Target, 5-hydroxyisourate hydrolase: MESGSSPLTTHVLDTTSGLPAGGLGLHLSQLTGLGQQWTELKKSHTDMDGRCPGLLKPGQLQPGTYKLSFDTEGYWKKRGQESFYPYIEVVFTITNESQKFHVPLLLSPWSYTTYRGS

Starting antibody Fv: VH: QVQLQQSGPRLVRPSQTLSLTCAISGDSGSGAVLIYSWIRQSPSRGLEWLGRTYYIGLWNDDYAVSVKSRITVNPDTSRNQFTLQLNSVTPEDTALYYCARKRVDLEDFSKPKTYWGQGTLVTVSS VL: QSALTQPASVSGSPGQSITISCTGTSSDVGLGYYVSWYQQHPDKAPKVLLYEVSRRESGVSSRFSGSKSGNTASLTISGLQAEDQADYHCSSLRNGTEYVFGGGTKLTVL

The two are predicted to dock like this:
Amino acid sequence: MESGSSPLTTHVLDTTSGLPAGGLGLHLSQLTGLGQQWTELKKSHTDMDGRCPGLLKPGQLQPGTYKLSFDTEGYWKKRGQESFYPYIEVVFTITNESQKFHVPLLLSPWSYTTYRGS
Amino acid sequence: QVQLQQSGPRLVRPSQTLSLTCAISGDSGSGAVLIYSWIRQSPSRGLEWLGRTYYIGLWNDDYAVSVKSRITVNPDTSRNQFTLQLNSVTPEDTALYYCARKRVDLEDFSKPKTYWGQGTLVTVSS
Amino acid sequence: QSALTQPASVSGSPGQSITISCTGTSSDVGLGYYVSWYQQHPDKAPKVLLYEVSRRESGVSSRFSGSKSGNTASLTISGLQAEDQADYHCSSLRNGTEYVFGGGTKLTVL
Repeated sequence: MESGSSPLTTHVLDTTSGLPAGGLGLHLSQLTGLGQQWTELKKSHTDMDGRCPGLLKPGQLQPGTYKLSFDTEGYWKKRGQESFYPYIEVVFTITNESQKFHVPLLLSPWSYTTYRGS
Repeated sequence: QVQLQQSGPRLVRPSQTLSLTCAISGDSGSGAVLIYSWIRQSPSRGLEWLGRTYYIGLWNDDYAVSVKSRITVNPDTSRNQFTLQLNSVTPEDTALYYCARKRVDLEDFSKPKTYWGQGTLVTVSS
Repeated sequence: QSALTQPASVSGSPGQSITISCTGTSSDVGLGYYVSWYQQHPDKAPKVLLYEVSRRESGVSSRFSGSKSGNTASLTISGLQAEDQADYHCSSLRNGTEYVFGGGTKLTVL
């Protein structure tokens, strides 16, 4: 389902299991307006492979500042664990919209790591 | 052909520290999350997970409740190996000890792979 | 006294399907996210067959499948072959803090 043509993708690993984090709620927002408001572009969940197909369609990426927001509290509650983080936000700026961007997340109840992937 | 080669003593006296090493060849582990684990097996208790360590910005350790006060799993990434130290052993620690490493590529989390060492039978006896 | 309950033995004939059960509690198998299955031949280390209840590790035959209902997970081996004769173990994360194993099941291929 996920296309290599999608301009913005993510992938989430549950580090307590070493497996993809499925069913993790997330949404993508873009910073807009003079008031610096977040406008939601997409709200979804990761699939069983820890991916979120269709965050943006081909051609929809614009220069700007974006935020990926993850509902980590919901994810960990279903698994019987308490998390230090009720949610996680990853904020980044895109200046060259002709490139593709991959923003993975390594997730545990007590830490998270993100990086720009390929 | 990733290989996990175990080494260490086969006889340890009660109250001493059991120390085992697991050396990995065929994969440097770059570009991946690596989870280093120790598991043991005895006729009376079957398989027992002892603990693990892994790096995701910091080293994180998880240990089984039954051994938590006595165990340390130490990575040595420069030598591509990791160790088990189990303090204050008793005859109940007699078992076949296995190391295992799970690899998860940072570019594709959907295909984890685990390799196991050959096993080391450790007897704790006077 | 394993943390998870498995039958001690199961047998089947070549070509048949067999199922091995693994019963735990609501704090481990009942959560259903972290159940794994292992195959162990005599004098060899265990090999991961399935993880996350039903997902096959790389290189594992589609004859091996997994499922879960309530606090019980199941491994099914279809099209039984002689090389399937081995010990089978289940595991689950418990309370988010440690992995626990079943007592193991010896499969005999008749």

The site centers on a strand and loop running from target His11 to Pro20, beside a hydrophobic patch that includes target Pro104 and Leu106. Target Asp49, Arg51 and Arg79 add charged groups. Antibody residues are marked VH or VL, and numbering is sequential along each chain. All structures and binding outcomes here are computed, with none measured by experiment.

## Design 1

Problem: VH Phe109 to Ile is paired with VL Arg55 to Met. The phenylalanine rests against target His11, Val12, Leu13, Pro104 and Leu106, while the arginine hydrogen-bonds to the target Met48 backbone and forms a salt bridge with target Asp49. How does the pair fare?

Solution: Predicted affinity falls sharply, and the antibody cannot be placed reliably. Losing the ring, the charge or both could be responsible.

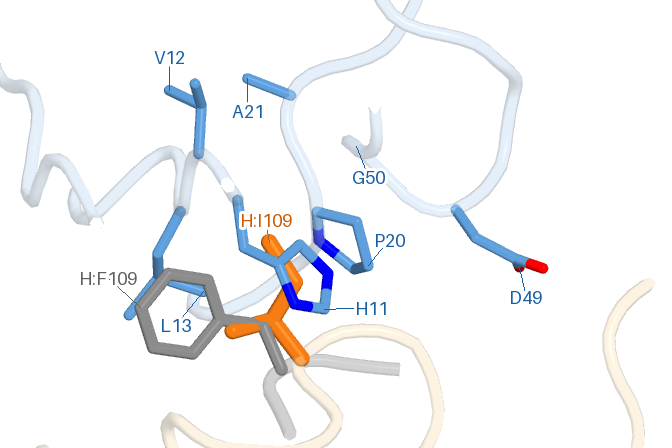
VH Phe109 to Ile is overlaid on the earlier pose near target His11, Val12 and Leu13, with the old side chain gray, the new one orange and target residues blue. In every panel, a dashed line is a polar contact in that particular model; some don't hold up in repeat predictions, and the text doesn't count them.

## Design 2

Problem: VH Ser110 lies against target Asp49. What follows from VH Ser110 to Asp?

Solution: The result is a large predicted loss. The binding arrangement is uncertain, but repulsion between neighboring carboxylates is a likely cause.

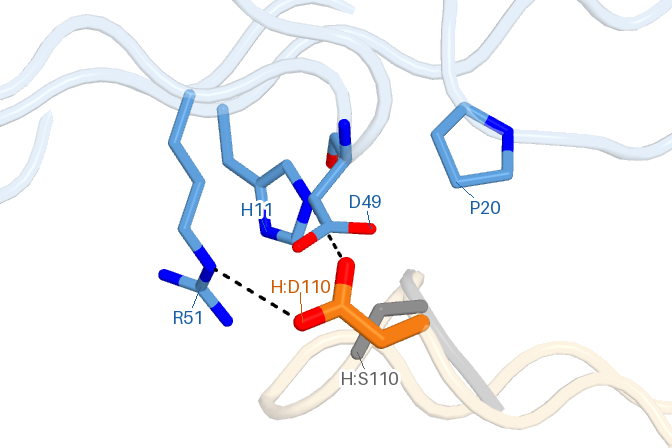
VH Ser110 to Asp is shown with target Asp49 and Arg51.

## Design 3

Problem: VH Glu107 to Asp shortens a side chain that hydrogen-bonds to the target Ser118 backbone. Does the length matter?

Solution: Predicted affinity is about the same, so the starting design stays. The aspartate has no lasting target contact, and a hydrogen bond from VH Asn60 to target Trp110 also disappears, suggesting that neither bond contributes much.

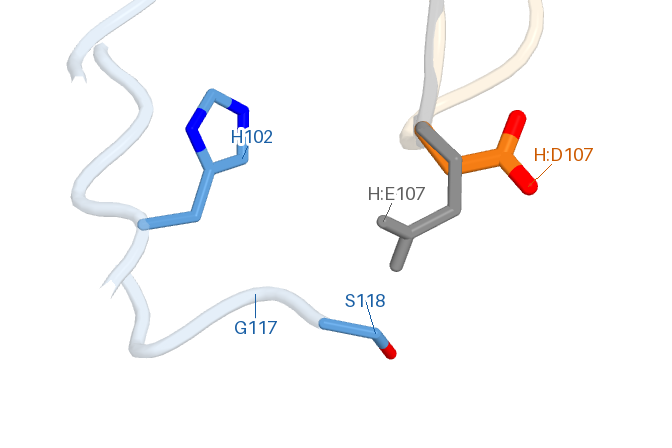
VH Glu107 to Asp is shown with target Gly117 and Ser118.

## Design 4

Problem: VH Asp108 forms a salt bridge with target Arg51. What does VH Asp108 to Tyr do?

Solution: The calculation strongly disfavors it and yields no dependable complex. Tyrosine gives up the complementary charge and may also be too bulky here.

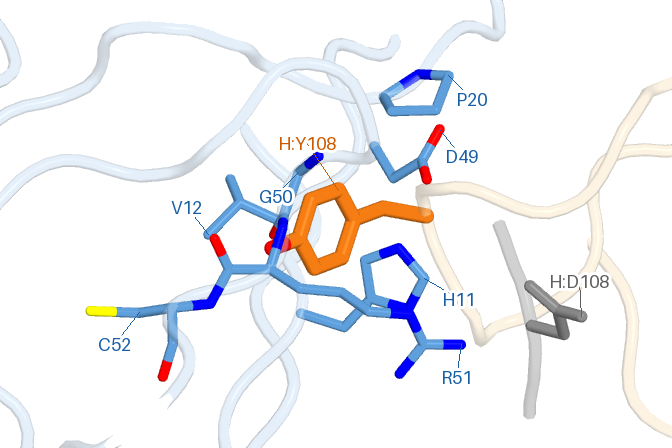
VH Asp108 to Tyr is overlaid on the earlier pose near target His11 and Arg51.

## Design 5

Problem: VH Phe109 to Tyr adds a hydroxyl to the ring on the target Leu13 patch, and VH Ser110 to Gly removes the side chain touching target Asp49. What is the effect?

Solution: Predicted affinity drops steeply, with no trustworthy placement on the target. Burying a hydroxyl may be costly, and glycine may loosen the loop, but the effects cannot be separated.

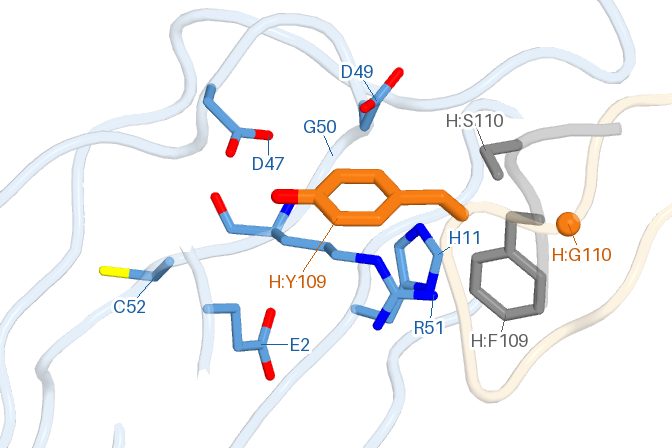
VH Phe109 to Tyr and VH Ser110 to Gly are overlaid on the earlier pose near target His11, Asp49 and Arg51.

## Design 6

Problem: VH Val104 to Ile comes with VL Tyr33 to Asp. The valine touches target Leu13 and Gly18, and the tyrosine leans on target Arg79. Which way does the prediction move?

Solution: Predicted affinity rises, making this the best design so far. VH Ile104 keeps the same partners, while VL Asp33 makes no persistent contact. VL Leu93 gains contact with target Thr16 and Ser17, and VH Asn60 loses its bond to target Trp110. Isoleucine may fill the space more fully, though either mutation could account for the gain.

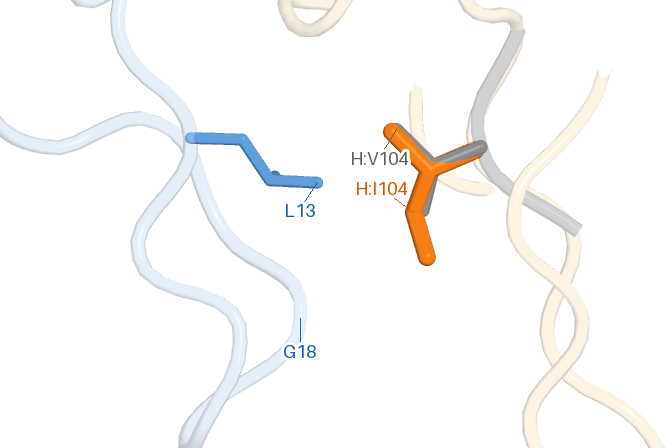
VH Val104 to Ile is shown with target Leu13 and Gly18.

## Design 7

Problem: VH Ser110 to Thr adds a methyl group to the residue beside target Asp49. How does this compare with design 6?

Solution: It brings a predicted loss. Threonine still touches target Asp49, but VL Arg55 no longer rests against target Met48, so the branch may disturb nearby packing in this setting.

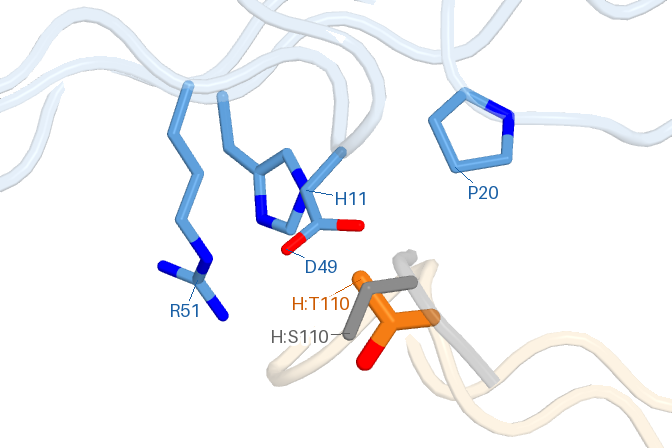
VH Ser110 to Thr is shown with target Pro20 and Asp49.

## Design 8

Problem: VL Arg55 lies against target Met48, bonds to its backbone and pairs with target Asp49. What happens with VL Arg55 to Leu?

Solution: Predicted affinity falls a long way. Leucine still touches target Met48 but makes neither polar interaction, which suggests that those supply most of the arginine's value.

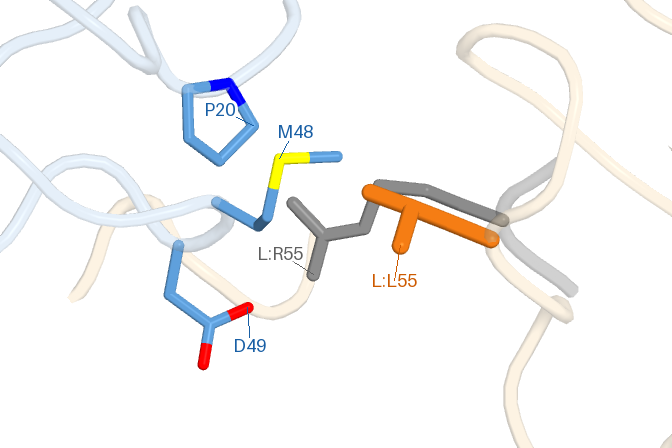
VL Arg55 to Leu is shown with target Met48 and Asp49.

## Design 9

Problem: VH Tyr54 to Arg changes a residue that only grazes target Thr15, Thr16 and Trp110. VH Phe109 to Met replaces the ring on the target Leu13 patch. What do they do together?

Solution: The pair is heavily disfavored by the calculation, and its binding geometry is unresolved. Flexible methionine may substitute poorly for a flat ring, although the arginine may share the blame.

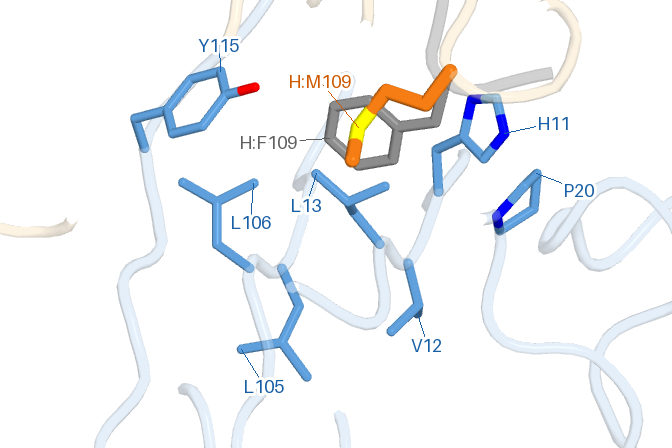
VH Phe109 to Met is overlaid on the earlier pose near target His11, Leu13 and Leu106.

## Design 10

Problem: The framework residue VL Tyr51 contacts target Leu19. How does VL Tyr51 to Leu fare?

Solution: A predicted gain makes this the best design so far. Leucine keeps the contact, VH Pro112 now also meets target Leu19, and VL Arg55 shifts its packing from target Met48 to Pro20. The smaller side chain may let these particular neighbors settle closer.

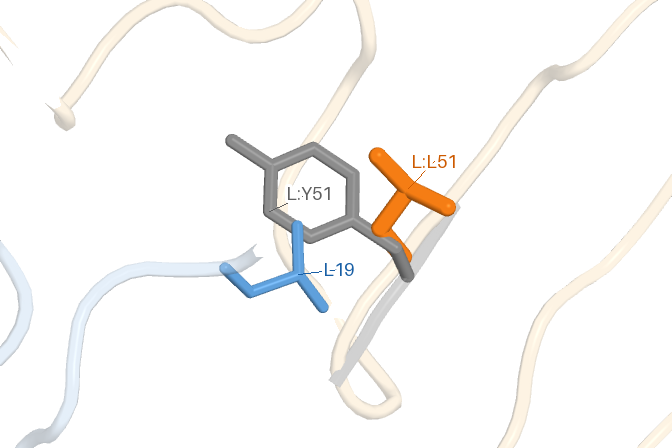
VL Tyr51 to Leu is shown with target Leu19.

## Design 11

Problem: VH Tyr54 to Gly removes the ring skimming target Thr15, Thr16 and Trp110, while VL Glu52 to Ile replaces an acid touching target Leu19. What is the outcome?

Solution: Predicted affinity falls. The glycine has no stable contact, and VL Ile52 lies against target Pro20 and Met48. Other contacts form, including a hydrogen bond from VL Tyr34 to target Tyr75, but those gained in design 10 vanish, as does a backbone bond between VL Gly32 and target Lys78. This mixed exchange points to no single cause.

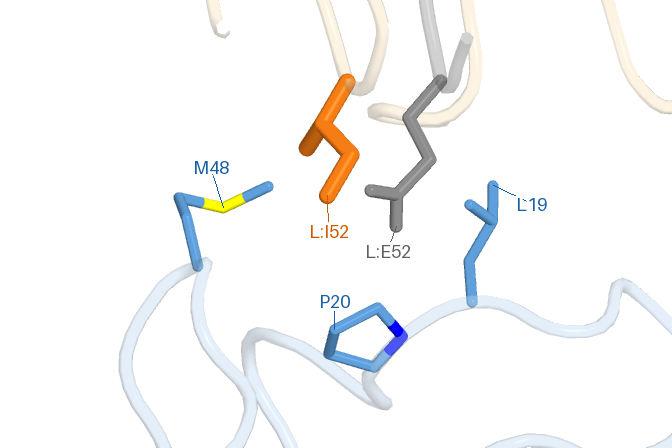
VL Glu52 to Ile is shown with target Leu19, Pro20 and Met48.

## Design 12

Problem: VH Asn60 to Leu alters a glancing contact with target Trp110, and VH Asp108 to Asn neutralizes the partner of target Arg51. How does the calculation respond?

Solution: It disfavors the pair. VH Leu60 remains marginal, and VH Asn108 makes a hydrogen bond in place of the salt bridge. Nearby, VH Ser110 and VH Pro112 lose their target contacts. The missing charge is a plausible cause, though it is not tested alone.

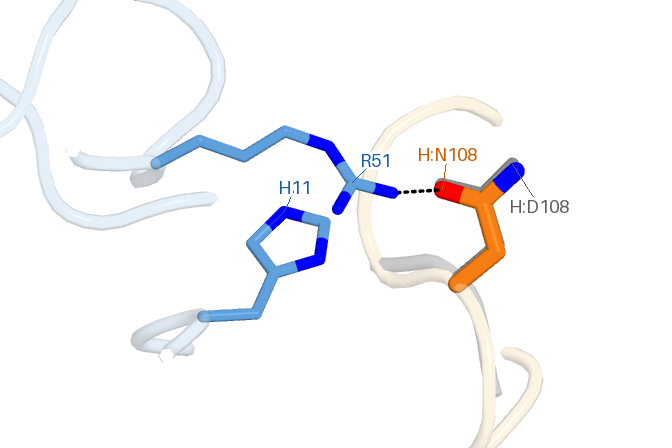
VH Asp108 to Asn is shown with target His11 and Arg51.

## Design 13

Problem: VH Tyr54 to Arg is combined with VL Gly32 to Arg. The tyrosine brushes target Thr15, Thr16 and Trp110, and the glycine shares a backbone hydrogen bond with target Lys78. What do the arginines bring?

Solution: They bring a large predicted loss. Yet VH Arg54 bonds to the target Thr15 backbone, and VL Arg32 to target Gln81 and the backbones of target Arg79 and Gly80, while VH Pro112 leaves target Leu19. The contacts do not explain so large a drop; the cost of stripping water from the new charges may contribute.

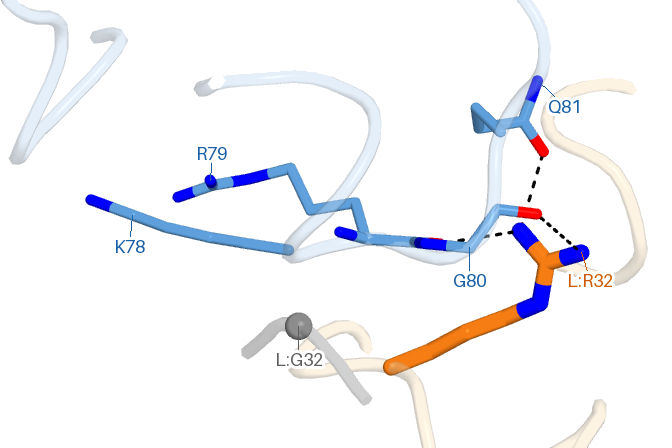
VL Gly32 to Arg is shown with target Lys78, Arg79, Gly80 and Gln81.

## Design 14

Problem: VH Ser110 to Thr is now made with VL Leu51 present, the serine still touching target Asp49. What happens in this setting?

Solution: Predicted affinity falls relative to design 10. Threonine keeps its neighbor, but contacts are lost between VH Glu107 and target Ser118, VH Phe109 and target Pro104, and VH Pro112 and target Leu19. The methyl group may displace the loop.

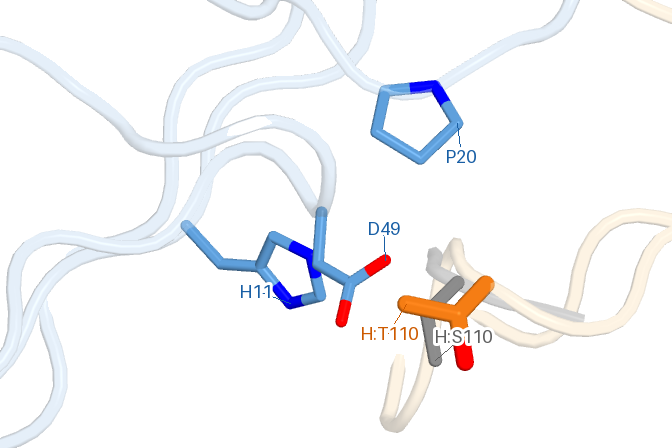
VH Ser110 to Thr is shown with target His11, Pro20 and Asp49.

## Design 15

Problem: VH Ser110 to Thr is joined by VH Pro112 to Phe. The old residues touch target Asp49 and Leu19, respectively. How does the combination do?

Solution: It is favored by the calculation, and both mutations are carried forward. VH Thr110 stays against target Asp49, VH Phe112 covers target Leu19 and Pro20, and VH Lys102 gains a bond to the target Gly18 backbone, although VL Arg55 leaves target Pro20. Only the phenylalanine distinguishes this from design 14, so it earns the credit, probably by burying more hydrophobic surface.

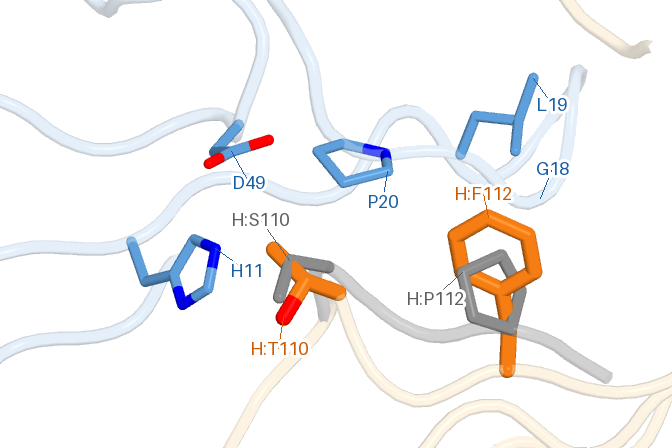
VH Ser110 to Thr and VH Pro112 to Phe are shown with target Leu19, Pro20 and Asp49.

## Design 16

Problem: VH Leu58 to Phe changes a residue with no regular target contact, and VH Asn60 to Thr changes one now resting on target Trp110. What is the net effect?

Solution: Predicted affinity is essentially unchanged, and design 15 remains the best design so far. VH Phe58 reaches target Ser111, while VH Thr60 only brushes target Trp110. The effects may cancel, or both may be small.

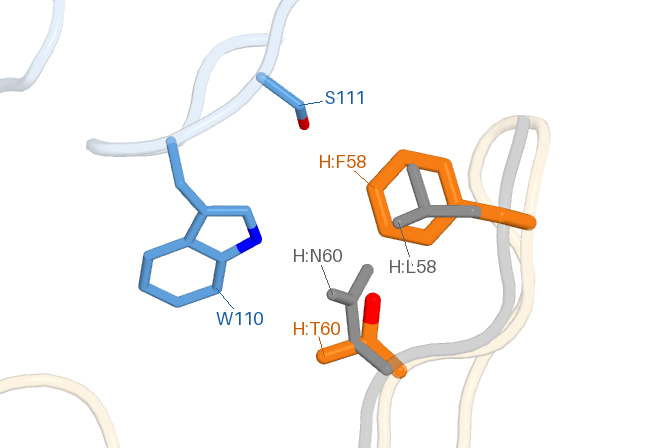
VH Leu58 to Phe and VH Asn60 to Thr are shown with target Trp110 and Ser111.

## Design 17

Problem: VL Leu51 touches target Leu19. What does VL Leu51 to Tyr, a return to the starting residue, do here?

Solution: Predicted affinity rises, and the tyrosine is kept. It contacts target Leu19, VL Tyr34 moves its packing from target Arg79 to Leu19, and VL Arg55 again rests on target Met48, while VL Leu93 leaves target Thr16. Since the opposite mutation is favored in design 10, the preference seems to depend on the surroundings, perhaps because VH Phe112 now shares target Leu19.

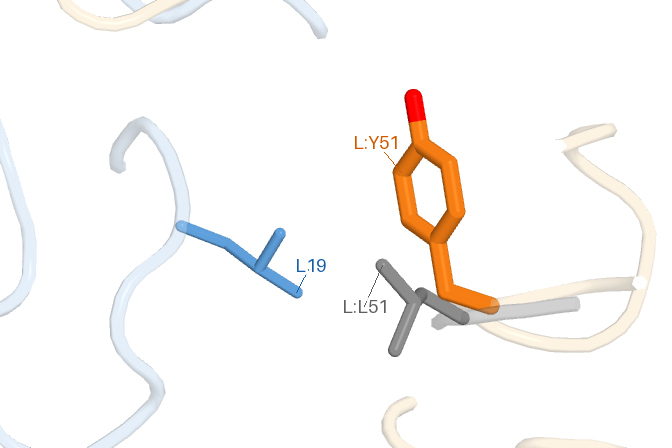
VL Leu51 to Tyr is shown with target Leu19.

## The resulting antibody

Design 17 is the best overall, with a large predicted gain over the start. It carries VH Val104 to Ile, VH Ser110 to Thr, VH Pro112 to Phe and VL Tyr33 to Asp, and its interface is modelled with confidence.

Final sequence: VH: QVQLQQSGPRLVRPSQTLSLTCAISGDSGSGAVLIYSWIRQSPSRGLEWLGRTYYIGLWNDDYAVSVKSRITVNPDTSRNQFTLQLNSVTPEDTALYYCARKRIDLEDFTKFKTYWGQGTLVTVSS VL: QSALTQPASVSGSPGQSITISCTGTSSDVGLGDYVSWYQQHPDKAPKVLLYEVSRRESGVSSRFSGSKSGNTASLTISGLQAEDQADYHCSSLRNGTEYVFGGGTKLTVL

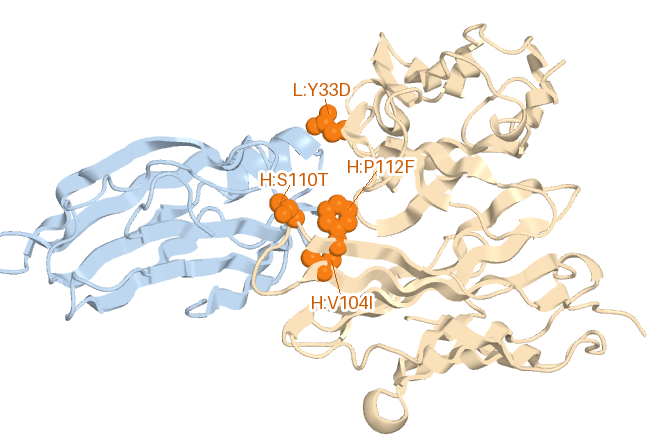
The final complex is shown with the target pale blue, the antibody pale orange and side chains that differ from the start as orange spheres.

## What this target wants

The predictions favor a hydrophobic center supplied by the third VH binding loop: VH Phe109 on the patch around target Leu13, aliphatic VH Ile104 and VH Leu106 alongside, and aromatic VH Phe112 over target Leu19. With that loop in place, tyrosine is preferred to leucine at VL position 51.

They also favor complementary charges, with VH Asp108 facing target Arg51 and VL Arg55 facing target Asp49. VH position 110 suits a small neutral residue, serine being preferred to threonine wherever the two are compared alone. VH positions 58, 60 and 107 appear more tolerant.

The calculations argue against removing either salt bridge or placing an acid at VH position 110. Every design replacing VH Phe109 or VH Tyr54 is also disfavored, though always with a second mutation present. Extra hydrogen bonds from added arginines do not guarantee higher predicted affinity.